A glutamate on a helix of the DUF2202 domain-containing protein from Nitrosococcus oceani lay at the center of this site, surrounded by side chains from CDR2 and CDR3 of a designed nanobody.

Target sequence: MSETVSNILIEAINDEYKARATYRHVIRKFGEIRPFINIVEAESRHIEALLPLFHKYGVAVPGDNWASRIEAPLSVLEACQIGVEAEIENANMYDRLLESTADYPDVRRVLVQLQRASIDNHLPAFRRCVERGGSPGQGWQHGHRHDA

Starting nanobody: QVQLVESGGGSVQAGGSLRLSCAASGQTFSINGYGWFRQAPGKEREGVAALKIKVGVTYYADSVKGRFTVSLDNAKNTVYLQMNSLKPEDTALYYCAALTSDDYAGLRPRKYDYWGQGTQVTVSA

This is the structural model for those sequences.
């Protein structure tokens, strides 16, 4: 089944909304902990990167209603395990969506960048958090952060 | 409808190991994940370990991470809990549960739709 650009953009932004809401609940419950403080900012930038495509293709931007649909995790360790799950699902979604972007090279370029952020930056950060048992990492401000 | 049957419980001395099994039957295609939960006398039921099938992500409670391993034999619709370095505080009735939604259920019992009857694990000092 072919997907329209409207369906592609709506699915992409909703998945980004869901991730941002999830990581915001973590921060609200457990404080400003890494990697959540960095990745939640990246999710906002991903959402902003999609908005010009909505405007270009005349697609109404759906509202972000995810805050009430998400429960906070039970622990920081569980929050990081959820982060691993969410980023793998995000990358898999983009694999599928990219199959339908042949006629939309502008859309394709944005989606590839968002997928690379999940695979190359976010997923490794959550996996390291899981390896530390959810303990806060050493919060170096110089040269050891990854942003997408 | 899904049915879950646990086995492999028993008594063991501290430091020992046990492997629990949970066989799923019925509409097993609807299962998106499995969880292991436990309830000790006088305590609330708590999540121990869980596995989300499609993405292969595992969840562990802080108290068991590094000692317990959840795994799945999808061909047999059987989930396992390998419990190593057992401690007296691991003594509990252990339940298998199945998740049919796409929610990030993690170790929250109320997210799981189907439950087994439980198998007793007793760890003596």
């Amino acid at each position: 089944m072919s997907e329209t650009v409207s369906n592609i953009l709506i699915e992409a932004i909703n998945d980004e909304y869901k991730a941002r809401a999830t990581y915001r609940h973590v921060i609200r419950k457990f404080g400003e902990i890494r990697p959540f403080i960095n990745i939640v900012e990246a999710e906002s930038r991903h959402i902003e990167a999609l908005l010009p495509l909505f405007h270009k293709y005349g697609v109404a931007v759906p509202g972000d209603n995810w805050a009430s649909r998400i429960e906070a995790p039970l622990s920081v360790l569980e929050a990081c395990q959820i982060g691993v799950e969410a980023e793998i699902e995000n990358a898999n979604m983009y694999d599928r969506l990219l199959e339908s972007t042949a006629d939309y090279p502008d859309v394709r370029r944005v989606l590839v960048q968002l997928q690379r952020a999940s695979i190359d930056n976010h997923l490794p950060a959550f996996r390291r958090c899981v390896e530390r048992g959810g303990s806060p990492g050493q919060g170096w401000q110089h040269g050891h952060r990854h942003d997408a | 409808q899904v049915q879950l049957v646990e086995s492999g419980g028993g008594s063991v001395q501290a430091g020992g190991s046990l492997r629990l099994s949970c066989a799923a039957s019925g509409q097993t295609f609807s299962i998106n994940g499995y969880g292991w939960f436990r309830q000790a006398p006088g305590k609330e039921r708590e999540g121990v370990a869980a596995l989300k099938i499609k993405v292969g992500v595992t969840y562990y409670a802080d108290s068991v991470k590094g000692r317990f391993t959840v795994s799945l034999d999808n061909a047999k619709n059987t989930v396992y809990l390998q419990m190593n370095s057992l401690k007296p505080e691991d003594t509990a009735l252990y339940y298998c549960a199945a998740l049919t939604s796409d929610d990030y259920a993690g170790l929250r019992p109320r997210k799981y739709d189907y439950w087994g009857q439980g198998t007793q694990v007793t760890v003596s000092a």

That glutamate, E85, formed a salt bridge with binder K52, accepted a hydrogen bond from Y59, and touched V57 and Y104. Numbering is sequential along each chain and follows no antibody scheme. All structures and effects came from computation, not from experiment.

## Step 1: Y59H/Y104L

Y59H/Y104L likely made a far poorer binder than the starting baseline. Besides its hydrogen bond, binder Y59 had rested against target E78, Q81 and I82, while binder Y104 had covered target K18, I82, E85 and A86. With both tyrosines replaced by smaller residues, no reliable complex emerged, and neither substitution could be singled out.

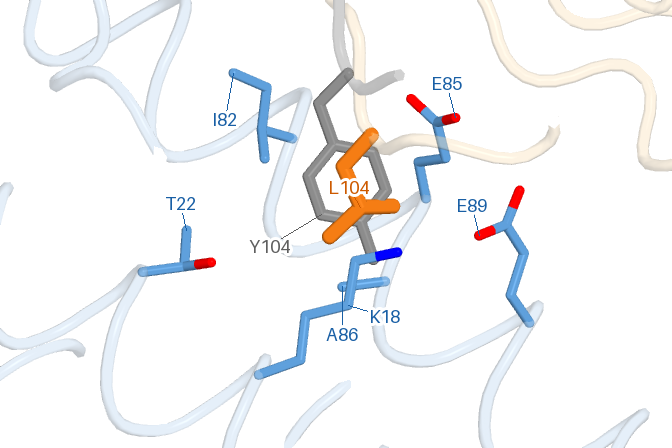
Y104L, with the old side chain in gray, the new one in orange, and target K18, T22, I82, E85, A86 and E89 in blue. Each close-up shows one of several predicted models, with close polar atoms joined by dashes; some don't hold up in repeat predictions, and the text doesn't count them.

## Step 2: D102S

D102S had essentially no effect on predicted binding and was not kept. Neither aspartate nor serine at this CDR3 position made lasting contact with the target, which probably made the charge dispensable.

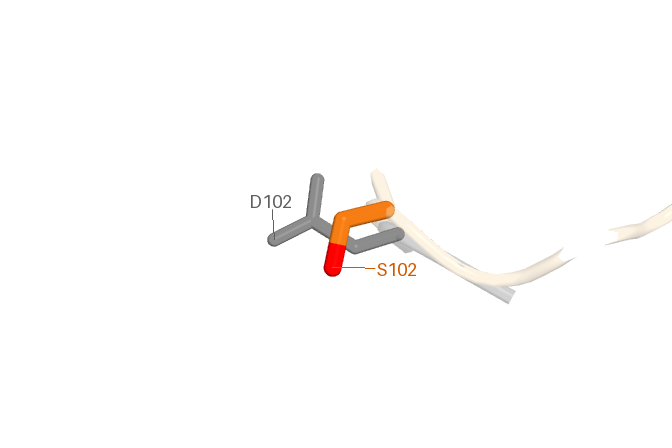
D102S, with no target residue near enough to be drawn.

## Step 3: Y104F

Y104F probably left the modelled binding about as tight, and the baseline retained tyrosine. Phenylalanine covered the same target residues, K18, I82, E85 and A86, and binder R108 gained a hydrogen bond to the backbone of target E71. The ring appeared to supply the packing without help from the hydroxyl.

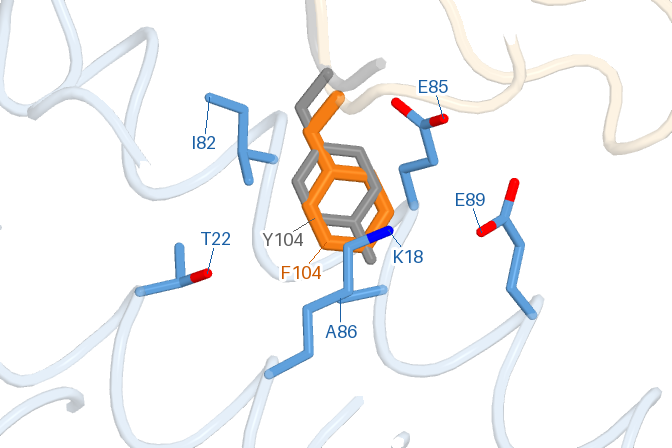
Y104F among target K18, T22, I82, E85, A86 and E89.

## Step 4: T58L

The T58L variant was predicted to bind on par with the baseline and was set aside. Threonine and leucine at this CDR2 position both merely grazed target Q81, so the added hydrophobic surface apparently found little to cover.

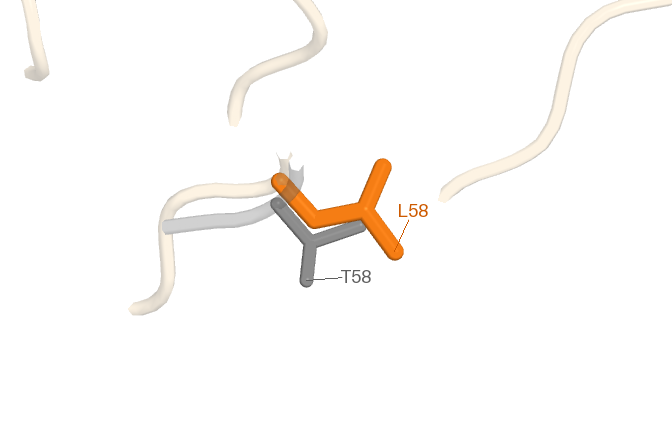
T58L, with no target residue within drawing range.

## Step 5: V57I/Y59E

V57I/Y59E was expected to weaken binding greatly and was rejected. Binder E59 put a negative charge beside target E85, where tyrosine had donated a hydrogen bond. The nanobody shifted: its residue 57 moved from E85 to target I88 and E89, its V55 left target I88, and its R108 left target L74. Charge repulsion was a plausible cause, although the two substitutions were not separated.

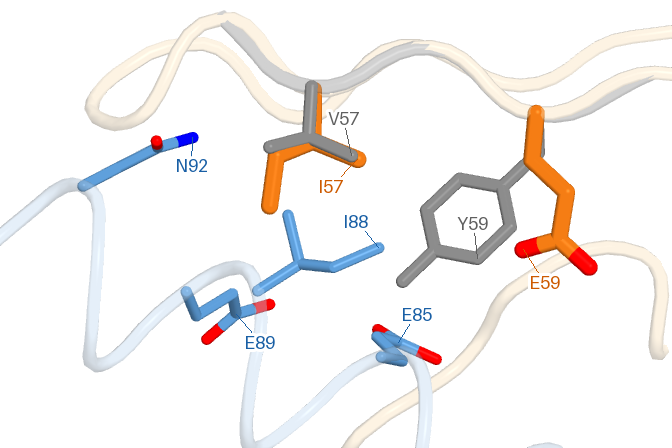
V57I/Y59E near target E85, I88, E89 and N92, with the old binder laid onto the new pose.

## Step 6: Y104E

With Y104E, the nanobody was computed to bind far less strongly, and the baseline stood. No dependable binding geometry was found. Glutamate removed the ring that had covered target I82 and A86 and presumably brought a like charge toward E85, costs that nearby target K18 did not seem to offset.

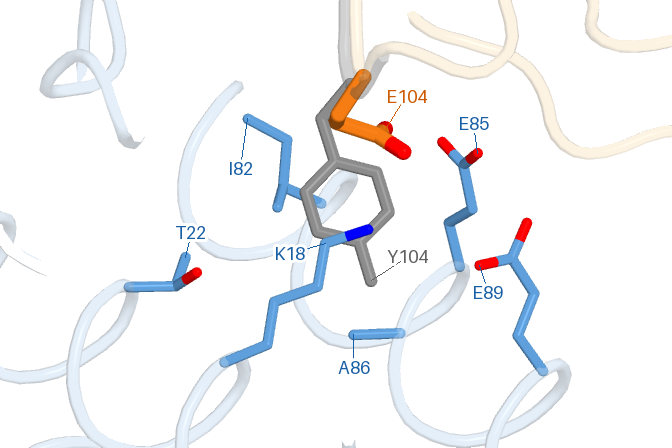
Y104E laid onto the earlier pose, beside target K18, T22, I82, E85, A86 and E89.

## Step 7: Y59R

Y59R gave what was predicted to be a much poorer binder than the baseline and was discarded. Arginine might seem suited to target E78 and E85, yet the variant could not be placed with confidence. A flexible cation apparently could not replace a flat ring that lay against target Q81 and I82 while presenting a hydroxyl to E85.

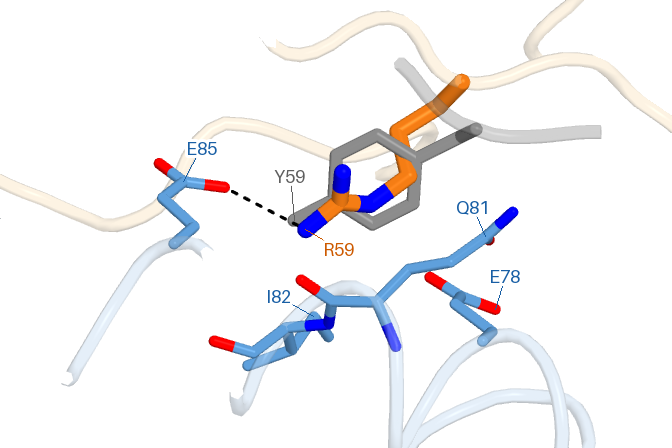
Y59R beside target E78, Q81, I82 and E85.

## Step 8: Y59S

Y59S sharply weakened predicted binding and was dropped. The complex lost its defined arrangement. Serine retained a hydroxyl, but was probably too short to reach target E85 or to fill the space against E78, Q81 and I82.

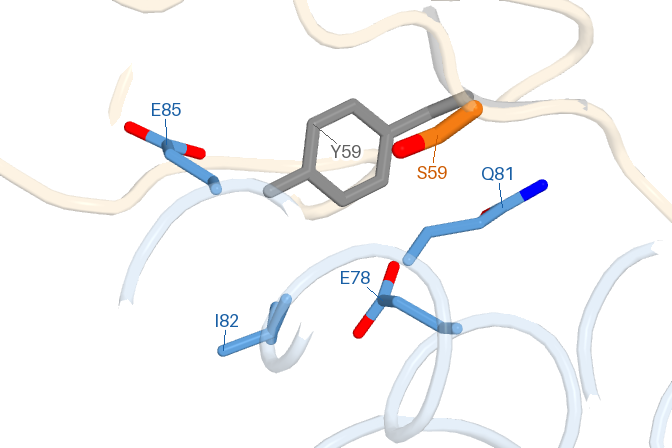
Y59S laid onto the earlier pose, facing target E78, Q81, I82 and E85.

## Step 9: G56D

G56D probably left the nanobody binding just as tightly in the model, and the baseline was unchanged. Neither glycine nor aspartate at this CDR2 position engaged the target steadily, which may explain why an extra negative charge was tolerated against an acidic site.

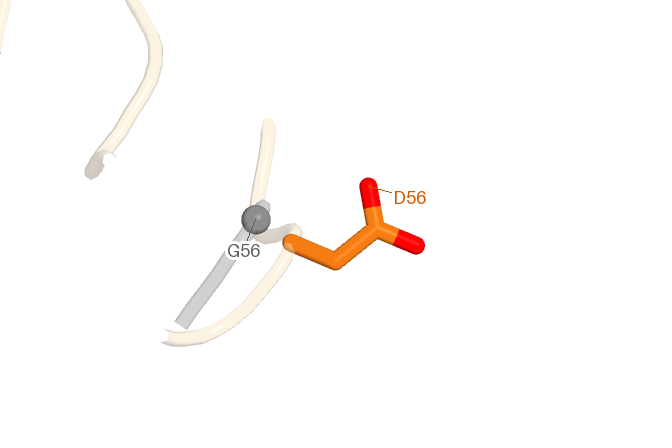
G56D, with no target residue close enough to appear.

## Step 10: Y104G/G106Y

The Y104G/G106Y variant was predicted to show far weaker binding than the baseline and was not adopted. It removed the CDR3 ring that covered target K18, I82, E85 and A86, and added one where binder G106 had only brushed target E78. No convincing complex remained. Lost packing, new bulk or an altered loop shape could each have contributed.

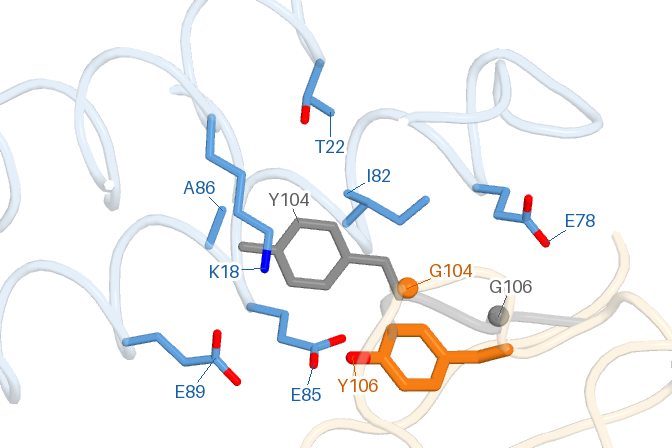
Y104G/G106Y laid onto the earlier pose, near target K18, T22, E78, I82, E85, A86 and E89.

## Step 11: K111W

K111W was expected to weaken binding severely, so lysine stayed. Binder K111 had joined its CDR3 neighbors R108 and R110 in salt bridges to target E71, whereas the variant had no reliable placement. Tryptophan could not form that ion pair, and its bulk may also have disturbed the loop.

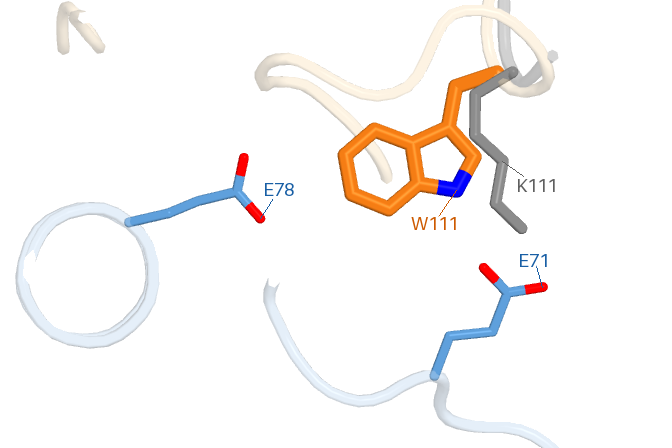
K111W laid onto the earlier pose, with target E71 and E78.

## Step 12: V55I

With V55I, the nanobody was predicted to bind more strongly, and this variant became the baseline. The CDR2 valine had rested on target I88 and E89; isoleucine kept both contacts and also reached E85. Its extra carbon probably improved the fit against the helix while preserving the branched shape. Elsewhere, binder framework residue D62 gained contact with target L77.

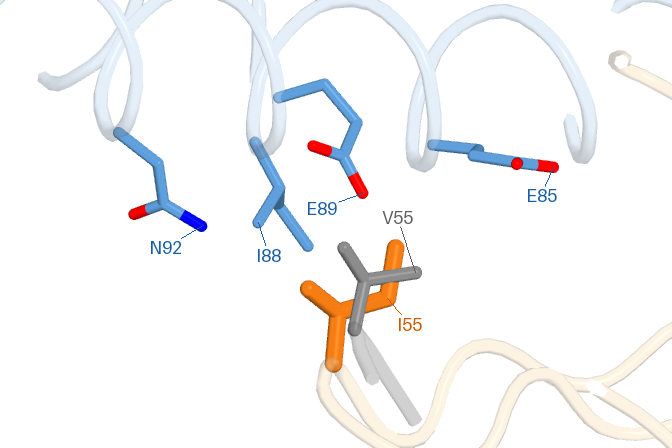
V55I against target E85, I88, E89 and N92.

## Step 13: D103L

D103L gave a binder predicted to be on par with the new baseline and was not carried forward. The CDR3 aspartate had skimmed target E85, and leucine found no steady partner. The nanobody shifted, and its Y104 gained packing against target E78 and Q81 and a hydrogen bond to Q81. Binder I55, V57 and Y59 lost their packing against target E89, E85 and E78, respectively. These gains and losses may have cancelled.

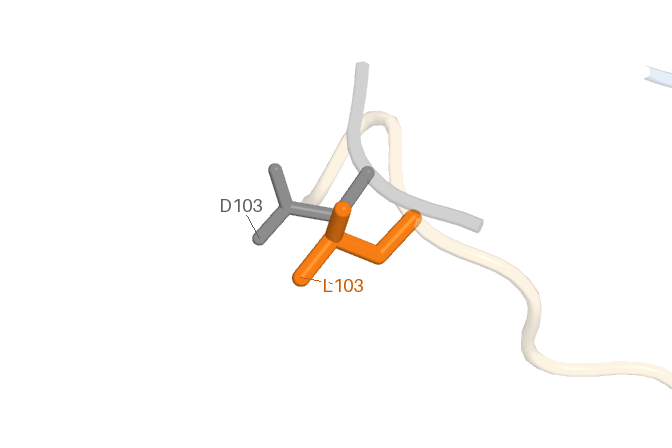
D103L, with no target residue near enough to be shown.

## Step 14: G56D/K111R

G56D/K111R improved computed binding, and both substitutions joined V55I in the baseline. Binder D56 again had no steady partner. Binder K111 by now made only glancing contact with target E71, as did the arginine that replaced it.

The new contacts arose elsewhere in CDR3: D103 formed a salt bridge with target K18, and the A105 backbone formed a hydrogen bond to target E85, although R108 came close to the like charge of target K29. A small adjustment of the loop was plausible, but the substituted residues' own contacts did not explain the gain. G56D had been neutral on the earlier baseline, which hinted at a role for K111R, but that substitution was never tested alone.

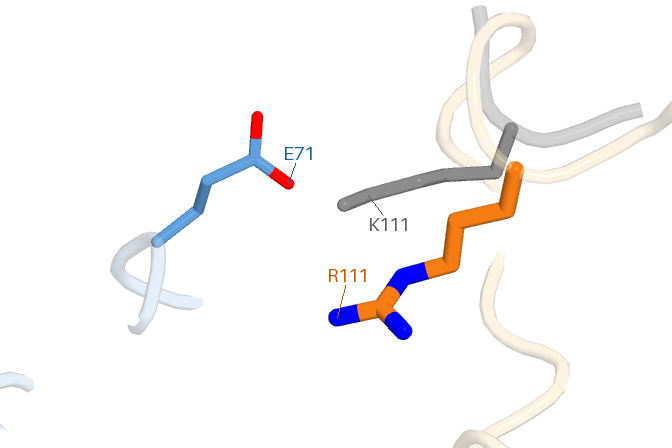
K111R beside target E71.

## Step 15: K52L

K52L probably left the modelled binding far less tight and was rejected. In the baseline, binder K52 in CDR2 lay against target E85 and formed salt bridges with both E85 and E89. With leucine, no trustworthy complex was obtained, presumably because a shorter, uncharged side chain could not pair with those carboxylates.

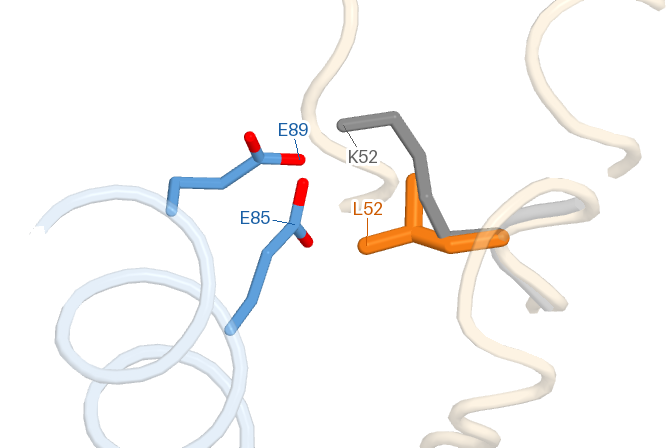
K52L laid onto the earlier pose, next to target E85 and E89.

## The resulting design and the site's preferences

The best design, V55I/G56D/K111R, was predicted to bind far better than the starting nanobody, with a confidently modelled interface.

Final nanobody: QVQLVESGGGSVQAGGSLRLSCAASGQTFSINGYGWFRQAPGKEREGVAALKIKIDVTYYADSVKGRFTVSLDNAKNTVYLQMNSLKPEDTALYYCAALTSDDYAGLRPRRYDYWGQGTQVTVSA

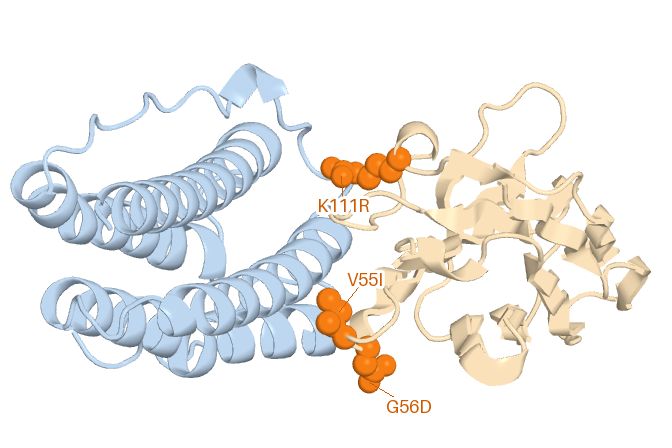
The whole final complex, with the target in pale blue, the binder in pale orange, and the V55I/G56D/K111R side chains as orange spheres.

The predictions favored a binder built around target E85: lysine at binder position 52 to pair with E85 and E89, tyrosine at 59 to combine packing with a hydrogen bond, and an aromatic ring, tyrosine or phenylalanine, at 104. Isoleucine was preferred to valine at 55, against target I88 and E89. Near target E71, the favored design kept a basic CDR3, with R108 and R110 forming salt bridges and a positive side chain at 111.

Single substitutions at binder positions 56, 58, 102 and 103 made little difference. The changes to avoid, by these predictions, were those that replaced Y59, removed the ring at 104, brought an acidic side chain to either position, or traded the charge at 52 or 111 for a hydrophobic group.